The DNA-binding protein HU-beta from Pseudoalteromonas posed a mixed chemical problem. A binder had to cover a patch of hydrophobic side chains while also accommodating the polar and charged residues beside it.

Target: MNKSQLVEHIAKNNDMSKTTAKRVVDSLVTTITQSLSEGDLVQLPGFGSFSLSYHPEKQGRNPQTGEEITIAGQNKVAFKAGSKLKSAMNE

Starting design, a helical minibinder of 94 residues: SVMTPAERAELRRLAAEIERDLLAATPDERERREIERDVAIGLARALDVAESAQTRFRLLAARAILAGNKPAARKLDRFLQLYERILERKRRQQ

Folding the sequences together gives this model.
Amino acid sequence: MNKSQLVEHIAKNNDMSKTTAKRVVDSLVTTITQSLSEGDLVQLPGFGSFSLSYHPEKQGRNPQTGEEITIAGQNKVAFKAGSKLKSAMNE
Amino acid sequence: SVMTPAERAELRRLAAEIERDLLAATPDERERREIERDVAIGLARALDVAESAQTRFRLLAARAILAGNKPAARKLDRFLQLYERILERKRRQQ
Repeated sequence: MNKSQLVEHIAKNNDMSKTTAKRVVDSLVTTITQSLSEGDLVQLPGFGSFSLSYHPEKQGRNPQTGEEITIAGQNKVAFKAGSKLKSAMNE
Repeated sequence: SVMTPAERAELRRLAAEIERDLLAATPDERERREIERDVAIGLARALDVAESAQTRFRLLAARAILAGNKPAARKLDRFLQLYERILERKRRQQ
């Protein structure tokens, strides 16, 4: 399912104009991205939450040379499914 | 004025109906308080014709959609369509 199909489904399922449905989807994506970039988490009750997790710098090994290397720390985006979403997948 | 008295009254009426429909589907007390706060803040900003109100009500619409709350989603569509017209009018006056 692509974005256009998602927007169409949302509009039909909610008796909503396609214009509003598209703007809601676009705002959701933009707002989640912006909030995460500012260090805030995003909670969508009944669905789940989005957050950043920091994975610190660590030592690894170059698989071709065997030399110890430093793997830079990085932020990773995480989604945690809420209990209602998890339950729906197992009904 | 950018917003007519009739438009102001309609936004207030729709916001009250939206809140009622969202709360009707929300048993958790913490979530209910969040909905009330979000609607109150969003309406106050909409009555001041602040663009930030648009994002707030779009996120409330996302909440309604994710919950399958069709009555709330329909009214949020009406609210957002009306508010877009008001914002467009404000832009033309600048």

The binder's third helix lay against target residues including Val24, Leu28 and Leu44, while its fourth ran along the more polar stretch from the target's Asn13 to Thr20. Each step made several substitutions in the current lead, initially the starting design, and was judged against it. All structures and binding effects were predicted in silico, not measured.

## Step 1: Positions 59, 65, 66 and 74

The first variant was Leu59→Phe + Ile65→Leu + Leu66→Val + Arg74→Tyr. On the target, Leu59 had touched Thr31, Ile65 had touched Ile10 and Met16, and Leu66 had touched Leu44. Arg74 had formed a salt bridge with the target's Asp15.

Predicted affinity decreased sharply, and no reliable pose emerged. Reshaping three packing residues while removing an ion pair may have disturbed too much at once.

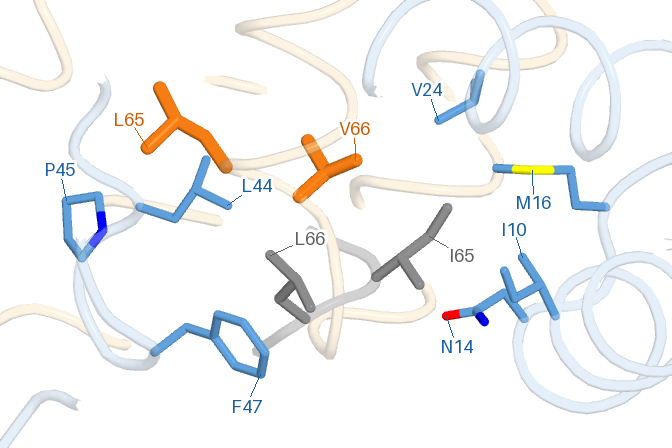
Ile65→Leu and Leu66→Val, overlaid on the earlier pose near target Ile10, Met16 and Leu44, with old side chains gray, new ones orange and target residues blue. Throughout, dashed lines are the polar contacts of just the one model drawn; some don't hold up in repeat predictions, and the text doesn't count them.

## Step 2: Positions 34, 70, 74 and 84

Next came Glu34→Ser + Lys70→Leu + Arg74→Ile + Glu84→Asn. Lys70 had hydrogen-bonded to the backbone of target Asn13, near the Arg74 bridge. Glu84 had only grazed target Arg23, and Glu34 had no lasting contact.

Predicted binding was much weaker, with the binder's placement uncertain. Leucine and isoleucine side chains cannot form hydrogen bonds, so two polar links were probably lost.

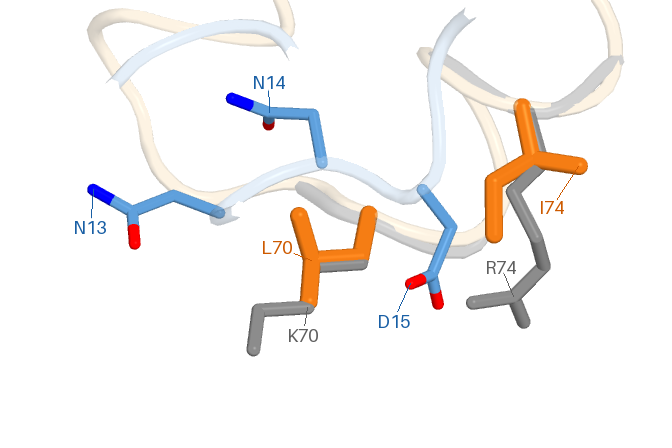
Lys70→Leu and Arg74→Ile on the earlier pose, beside target Asn13, Asn14 and Asp15.

## Step 3: Positions 62, 66, 74 and 77

This step combined Ala62→Arg + Leu66→Met + Arg74→Gln + Asp77→Glu. Ala62 and Leu66 had rested on the target's Leu28 and Leu44, and Arg74 on its Asp15. Asp77 had hydrogen-bonded to target Thr20 and to both the side chain and backbone of Ser17.

The set was predicted to weaken binding greatly and gave no dependable complex. Glutamate kept the charge, but its extra carbon may have misaligned those hydrogen bonds. Arginine was also an awkward partner for a leucine.

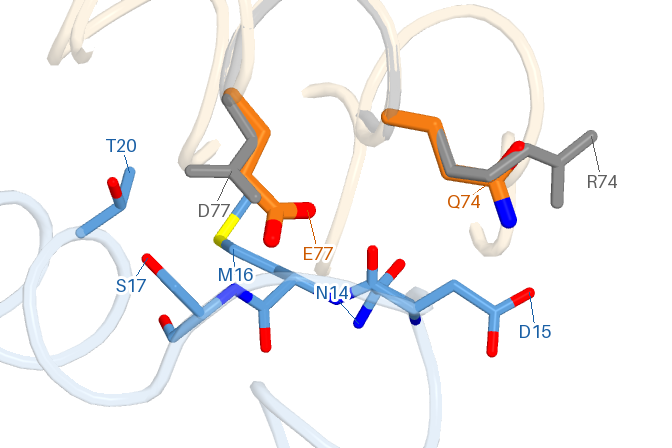
Asp77→Glu and Arg74→Gln on the earlier pose, near target Asp15, Ser17 and Thr20.

## Step 4: Positions 34, 63, 77 and 81

In Glu34→Phe + Arg63→Leu + Asp77→Trp + Gln81→Lys, only Asp77 had been closely engaged, with target Ser17 and Thr20. Gln81 had brushed the same pair, and the other two had no persistent contact.

Predicted binding was greatly reduced, and the pose was unresolved. Suspicion fell on tryptophan, a bulky ring replacing a compact hydrogen-bond acceptor, although its effect was not isolated.

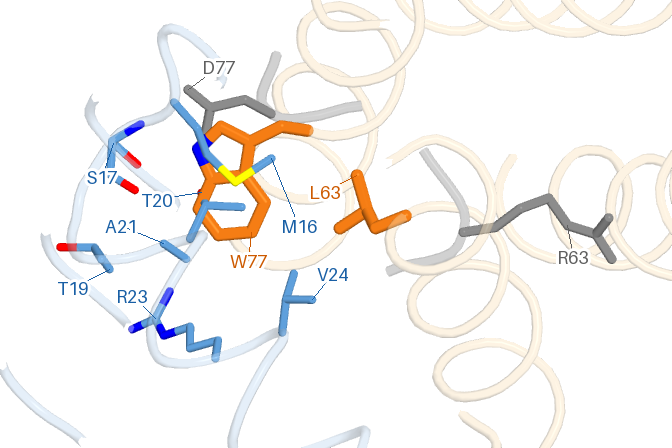
Asp77→Trp and Arg63→Leu on the earlier pose, with target Met16, Ser17 and Thr20.

## Step 5: Positions 58, 65, 70 and 77

The substitutions were Arg58→Trp + Ile65→Met + Lys70→Asn + Asp77→Tyr. Arg58 had hydrogen-bonded to target Ser27 and lain against Val24 and the similarly charged Arg23. The others had contacted the target between Ile10 and Thr20.

A steep decrease in predicted affinity followed, without a trustworthy pose. Two large aromatics probably suited these hydrogen-bonding positions poorly.

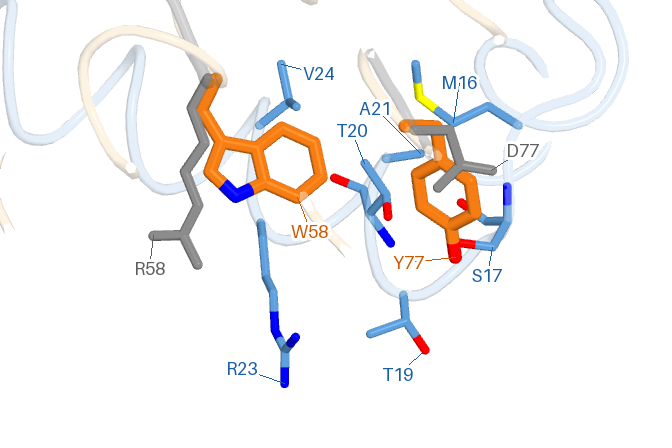
Arg58→Trp and Asp77→Tyr on the earlier pose, near target Ser17, Thr20, Arg23 and Val24.

## Step 6: Positions 62, 66 and 77

Ala62→Lys + Leu66→Gln + Asp77→Leu changed the partners of the target's Leu28, Leu44 and Ser17, respectively.

Binding was predicted to be far weaker, and no clear arrangement was found. The likely problem was reversed polarity: polar groups replaced two hydrophobic contacts, and a hydrocarbon replaced a hydrogen-bonding carboxylate.

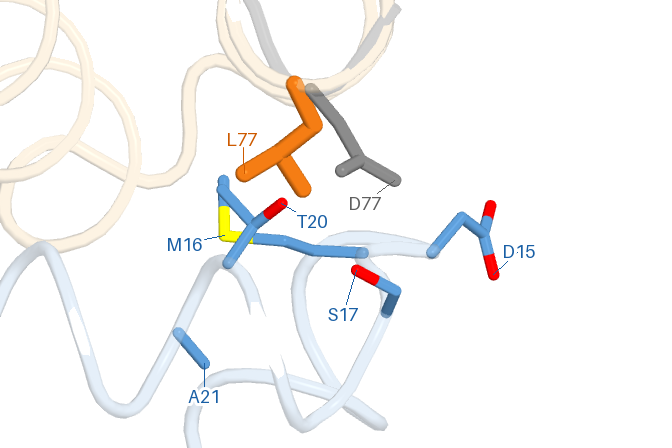
Asp77→Leu on the earlier pose, beside target Met16, Ser17 and Thr20.

## Step 7: Positions 62, 70 and 81

Here the variant was Ala62→Val + Lys70→His + Gln81→Leu. Ala62 had met target Leu28, Lys70 had reached target Asn13, and Gln81 had sat at the margin.

Predicted affinity decreased markedly, leaving the docking in doubt. Even valine may have crowded the alanine's space, or histidine may have been too short to replace lysine.

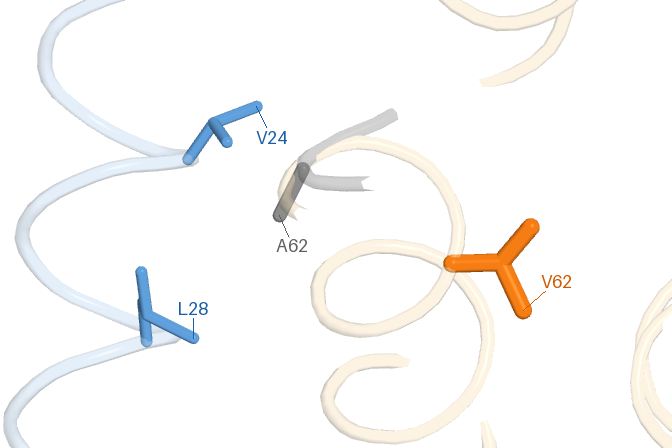
Ala62→Val on the earlier pose, next to target Val24 and Leu28.

## Step 8: Positions 31, 59, 61 and 74

This variant carried Glu31→Asp + Leu59→Ile + Ala61→Phe + Arg74→Pro. On the target, Glu31 had skimmed Pro45, Leu59 had touched Thr31, Ala61 had touched Val24, and Arg74 had paired with Asp15.

Predicted binding was much reduced, with no credible pose. Proline could have distorted the fourth helix as well as removing the bridge, and phenylalanine probably needed more room than was available.

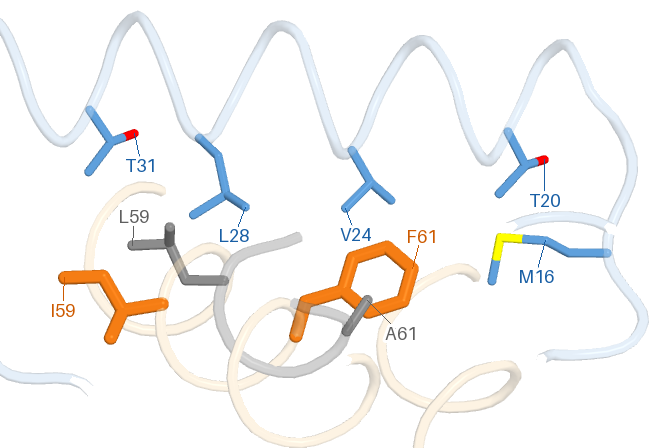
Leu59→Ile and Ala61→Phe with target Val24, Leu28 and Thr31.

## Step 9: Positions 34, 74, 77 and 84

Glu34→Gln + Arg74→Tyr + Asp77→Tyr + Glu84→Ile replaced two peripheral glutamates and the two residues that had gripped the target's Asp15, Ser17 and Thr20.

The combination was predicted to weaken binding severely, and the binder could not be placed with confidence. Tyrosine's hydroxyl, at the end of a rigid ring, was probably no substitute for either charged group.

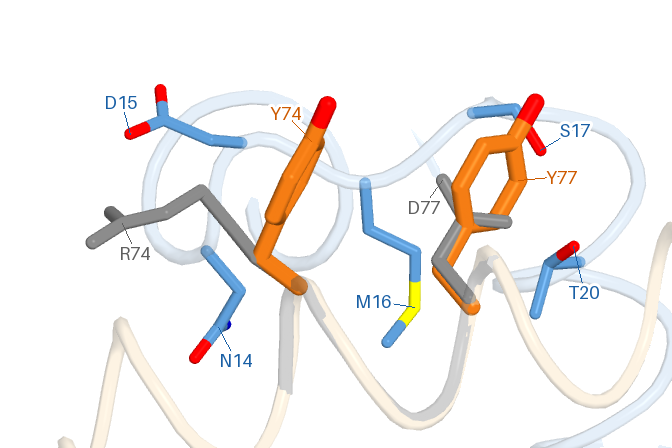
Asp77→Tyr and Arg74→Tyr on the earlier pose, near target Asp15, Ser17 and Thr20.

## Step 10: Positions 58, 59, 63 and 77

The next set was Arg58→Asp + Leu59→Phe + Arg63→Asp + Asp77→Asn. Arg58, Leu59 and Asp77 had contacted target residues including Ser27, Thr31 and Ser17, respectively. Arg63 had no regular partner.

Predicted binding was far weaker, and the complex was ill-defined. Aspartate may have been too short to span Arg58's contacts, while asparagine kept Asp77's size but lost its charge.

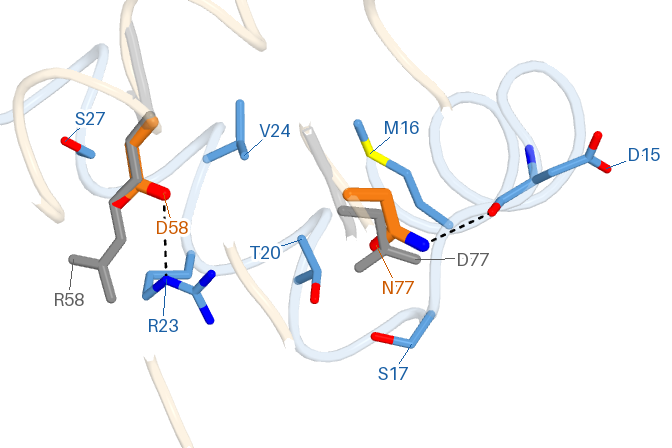
Asp77→Asn and Arg58→Asp with target Ser17, Thr20, Arg23 and Ser27.

## Step 11: Positions 34, 70, 73 and 80

In Glu34→Gln + Lys70→Arg + Ala73→Leu + Leu80→Met, the last three residues had touched the target's Asn13, Asn14 and Thr20, respectively. Glu34 had lacked a stable contact.

Predicted affinity decreased substantially, with no convincing pose. Most of these changes were conservative, so crowding by leucine at position 73 was one plausible cause.

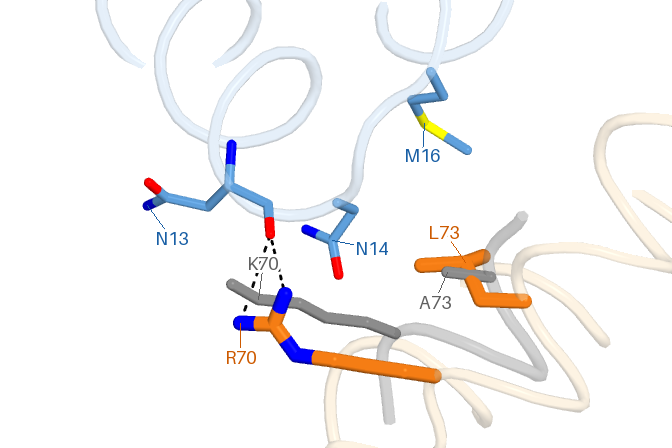
Ala73→Leu and Lys70→Arg beside target Asn13, Asn14 and Met16.

## Step 12: Positions 48, 58 and 66

Asp48→Glu + Arg58→Asp + Leu66→Phe altered one residue away from the interface, one against target Arg23, Val24 and Ser27, and one against target Leu44.

Predicted binding was strongly reduced, and no pose could be trusted. Aspartate's short reach or phenylalanine's bulk could have been responsible.

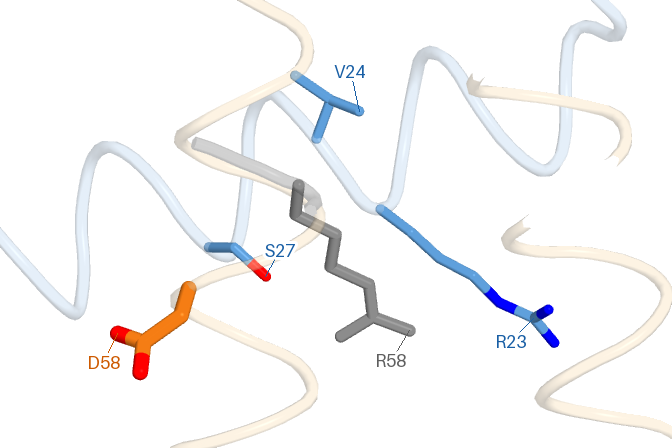
Arg58→Asp on the earlier pose, facing target Arg23, Val24 and Ser27.

## Step 13: Positions 27, 58 and 81

This step made Pro27→Asp + Arg58→Glu + Gln81→Arg. Pro27 had occupied a binder loop with no steady target contact. Arg58 had sat close to target Arg23, and Gln81 had lightly touched target Ser17 and Thr20.

Predicted affinity increased, and the variant became the current lead. Glu58 kept the packing against target Arg23, Val24 and Ser27, along with the Ser27 hydrogen bond, but no longer brought two positive charges together. Asp27 remained out of contact and Arg81 stayed marginal. Relief of repulsion by a side chain longer than aspartate was therefore the likeliest explanation, though it was not tested alone.

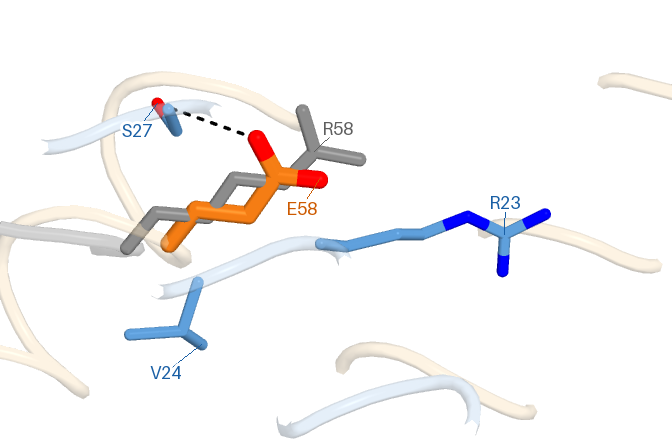
Arg58→Glu with target Arg23, Val24 and Ser27.

## Step 14: Positions 58, 73 and 80

The new lead received Glu58→Asp + Ala73→Pro + Leu80→Ala. Glu58 had hydrogen-bonded to target Ser27, while Ala73 and Leu80 had rested on target Asn14 and Thr20.

Predicted binding was much weaker, without a well-defined pose. Shortening two contacting side chains probably left gaps, and proline may have disrupted the helix.

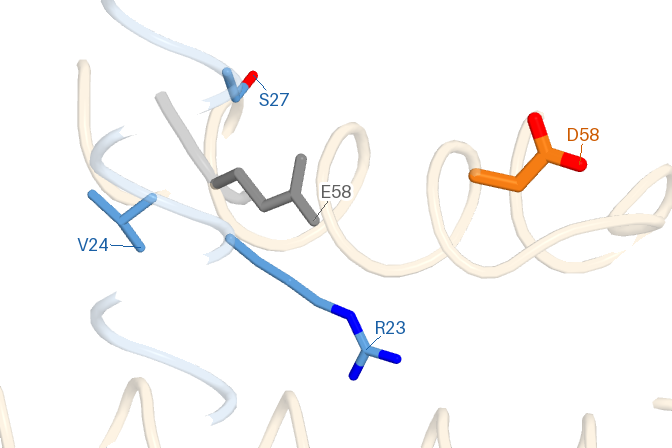
Glu58→Asp on the earlier pose, near target Arg23, Val24 and Ser27.

## Step 15: Positions 58, 61, 65 and 84

Glu58→Arg + Ala61→Pro + Ile65→Ala + Glu84→Phe came next. The first three residues had covered target Arg23, Val24, Ile10 and Met16, among others. In the current lead, Glu84 had formed a salt bridge with target Arg23.

These substitutions were predicted to weaken binding drastically, and the placement became unreliable. Restored repulsion, a proline within the third helix and lost hydrophobic bulk could all have contributed.

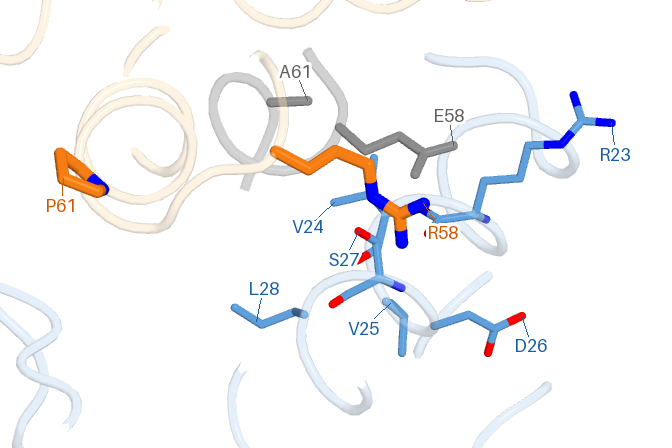
Glu58→Arg and Ala61→Pro on the earlier pose, with target Arg23, Val24 and Ser27.

## Step 16: Positions 48, 50, 66 and 84

The variant was Asp48→Glu + Ala50→Asp + Leu66→Ile + Glu84→Gln. Neither Asp48 nor Ala50 had consistently touched the target. Leu66 had met target Leu44, and Glu84 had bridged to target Arg23.

Predicted binding was improved, making this the current lead. Ile66 still packed against Leu44, Gln84 stayed against Arg23 without the salt bridge, and positions 48 and 50 remained out of contact. The binder's unchanged Glu31 now packed against target Pro45. Isoleucine may have seated the binder better, but the contacts did not clearly explain the gain.

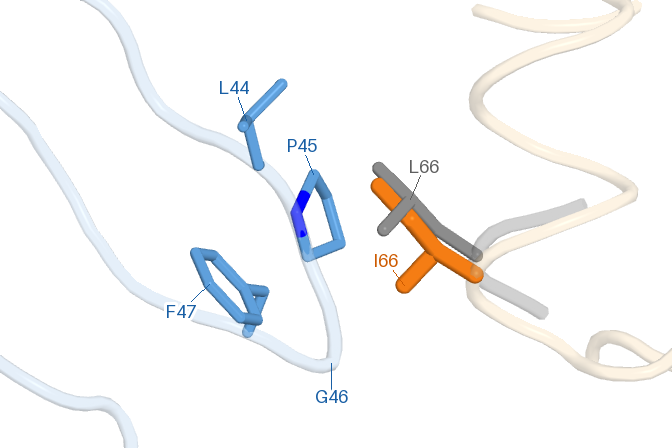
Leu66→Ile beside target Leu44, Pro45 and Phe47.

## Step 17: Positions 31, 61, 77 and 80

Glu31→Lys + Ala61→Glu + Asp77→Thr + Leu80→Phe changed residues that had contacted the target's Pro45, Val24, Ser17 and Thr20.

Predicted affinity decreased steeply, and no secure pose remained. Glutamate probably placed charge against the target's valine, while threonine was unlikely to reproduce aspartate's hydrogen bonds.

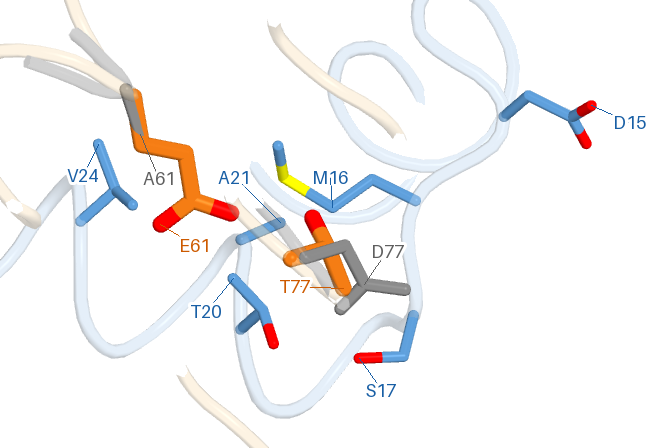
Asp77→Thr and Ala61→Glu on the earlier pose, near target Ser17, Thr20 and Val24.

## The design and its target

The best design came from step 16 and carried Pro27→Asp + Asp48→Glu + Ala50→Asp + Arg58→Glu + Leu66→Ile + Gln81→Arg + Glu84→Gln. Its predicted binding was far stronger than the starting design's, and its interface was modelled with confidence.

Final design: SVMTPAERAELRRLAAEIERDLLAATDDERERREIERDVAIGLARALEVDESAQTRFELLAARAIIAGNKPAARKLDRFLRLYQRILERKRRQQ

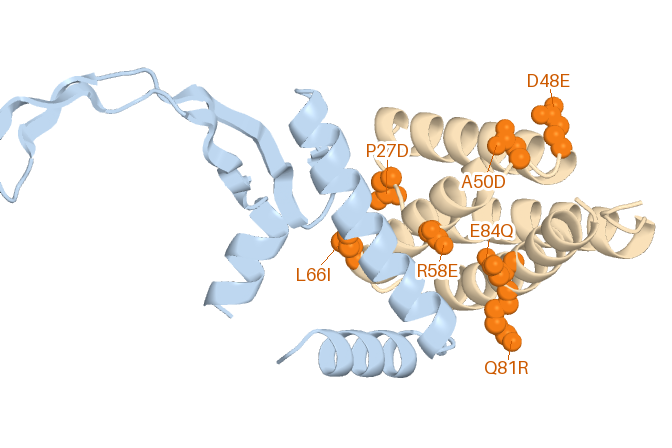
The final complex, with the target pale blue, the binder pale orange and side chains that differ from the start as orange spheres.

Because substitutions always came in groups, the preferences at single positions remained inferences. On the third helix, the predictions favored aliphatic side chains: Leu59 against target Leu28 and Thr31, Ile65 against Ile10 and Met16, and Ile66 against Leu44. They also favored small alanines at 61, 62 and 73, facing target Val24, Leu28 and Asn14. Near target Arg23, they favored glutamate at 58, long enough to reach Ser27 without repelling the arginine, while neutral glutamine sufficed at 84.

On the fourth helix, the predictions favored keeping Lys70 for the target's Asn13 backbone, Arg74 for Asp15, Asp77 for Ser17 and Thr20, and Leu80 for packing against Thr20. Every variant that changed one of these had much weaker predicted binding. The features to avoid were bulk or charge at the interface alanines, aromatics in place of polar contacts, prolines within the contacting helices, and a positive charge at position 58.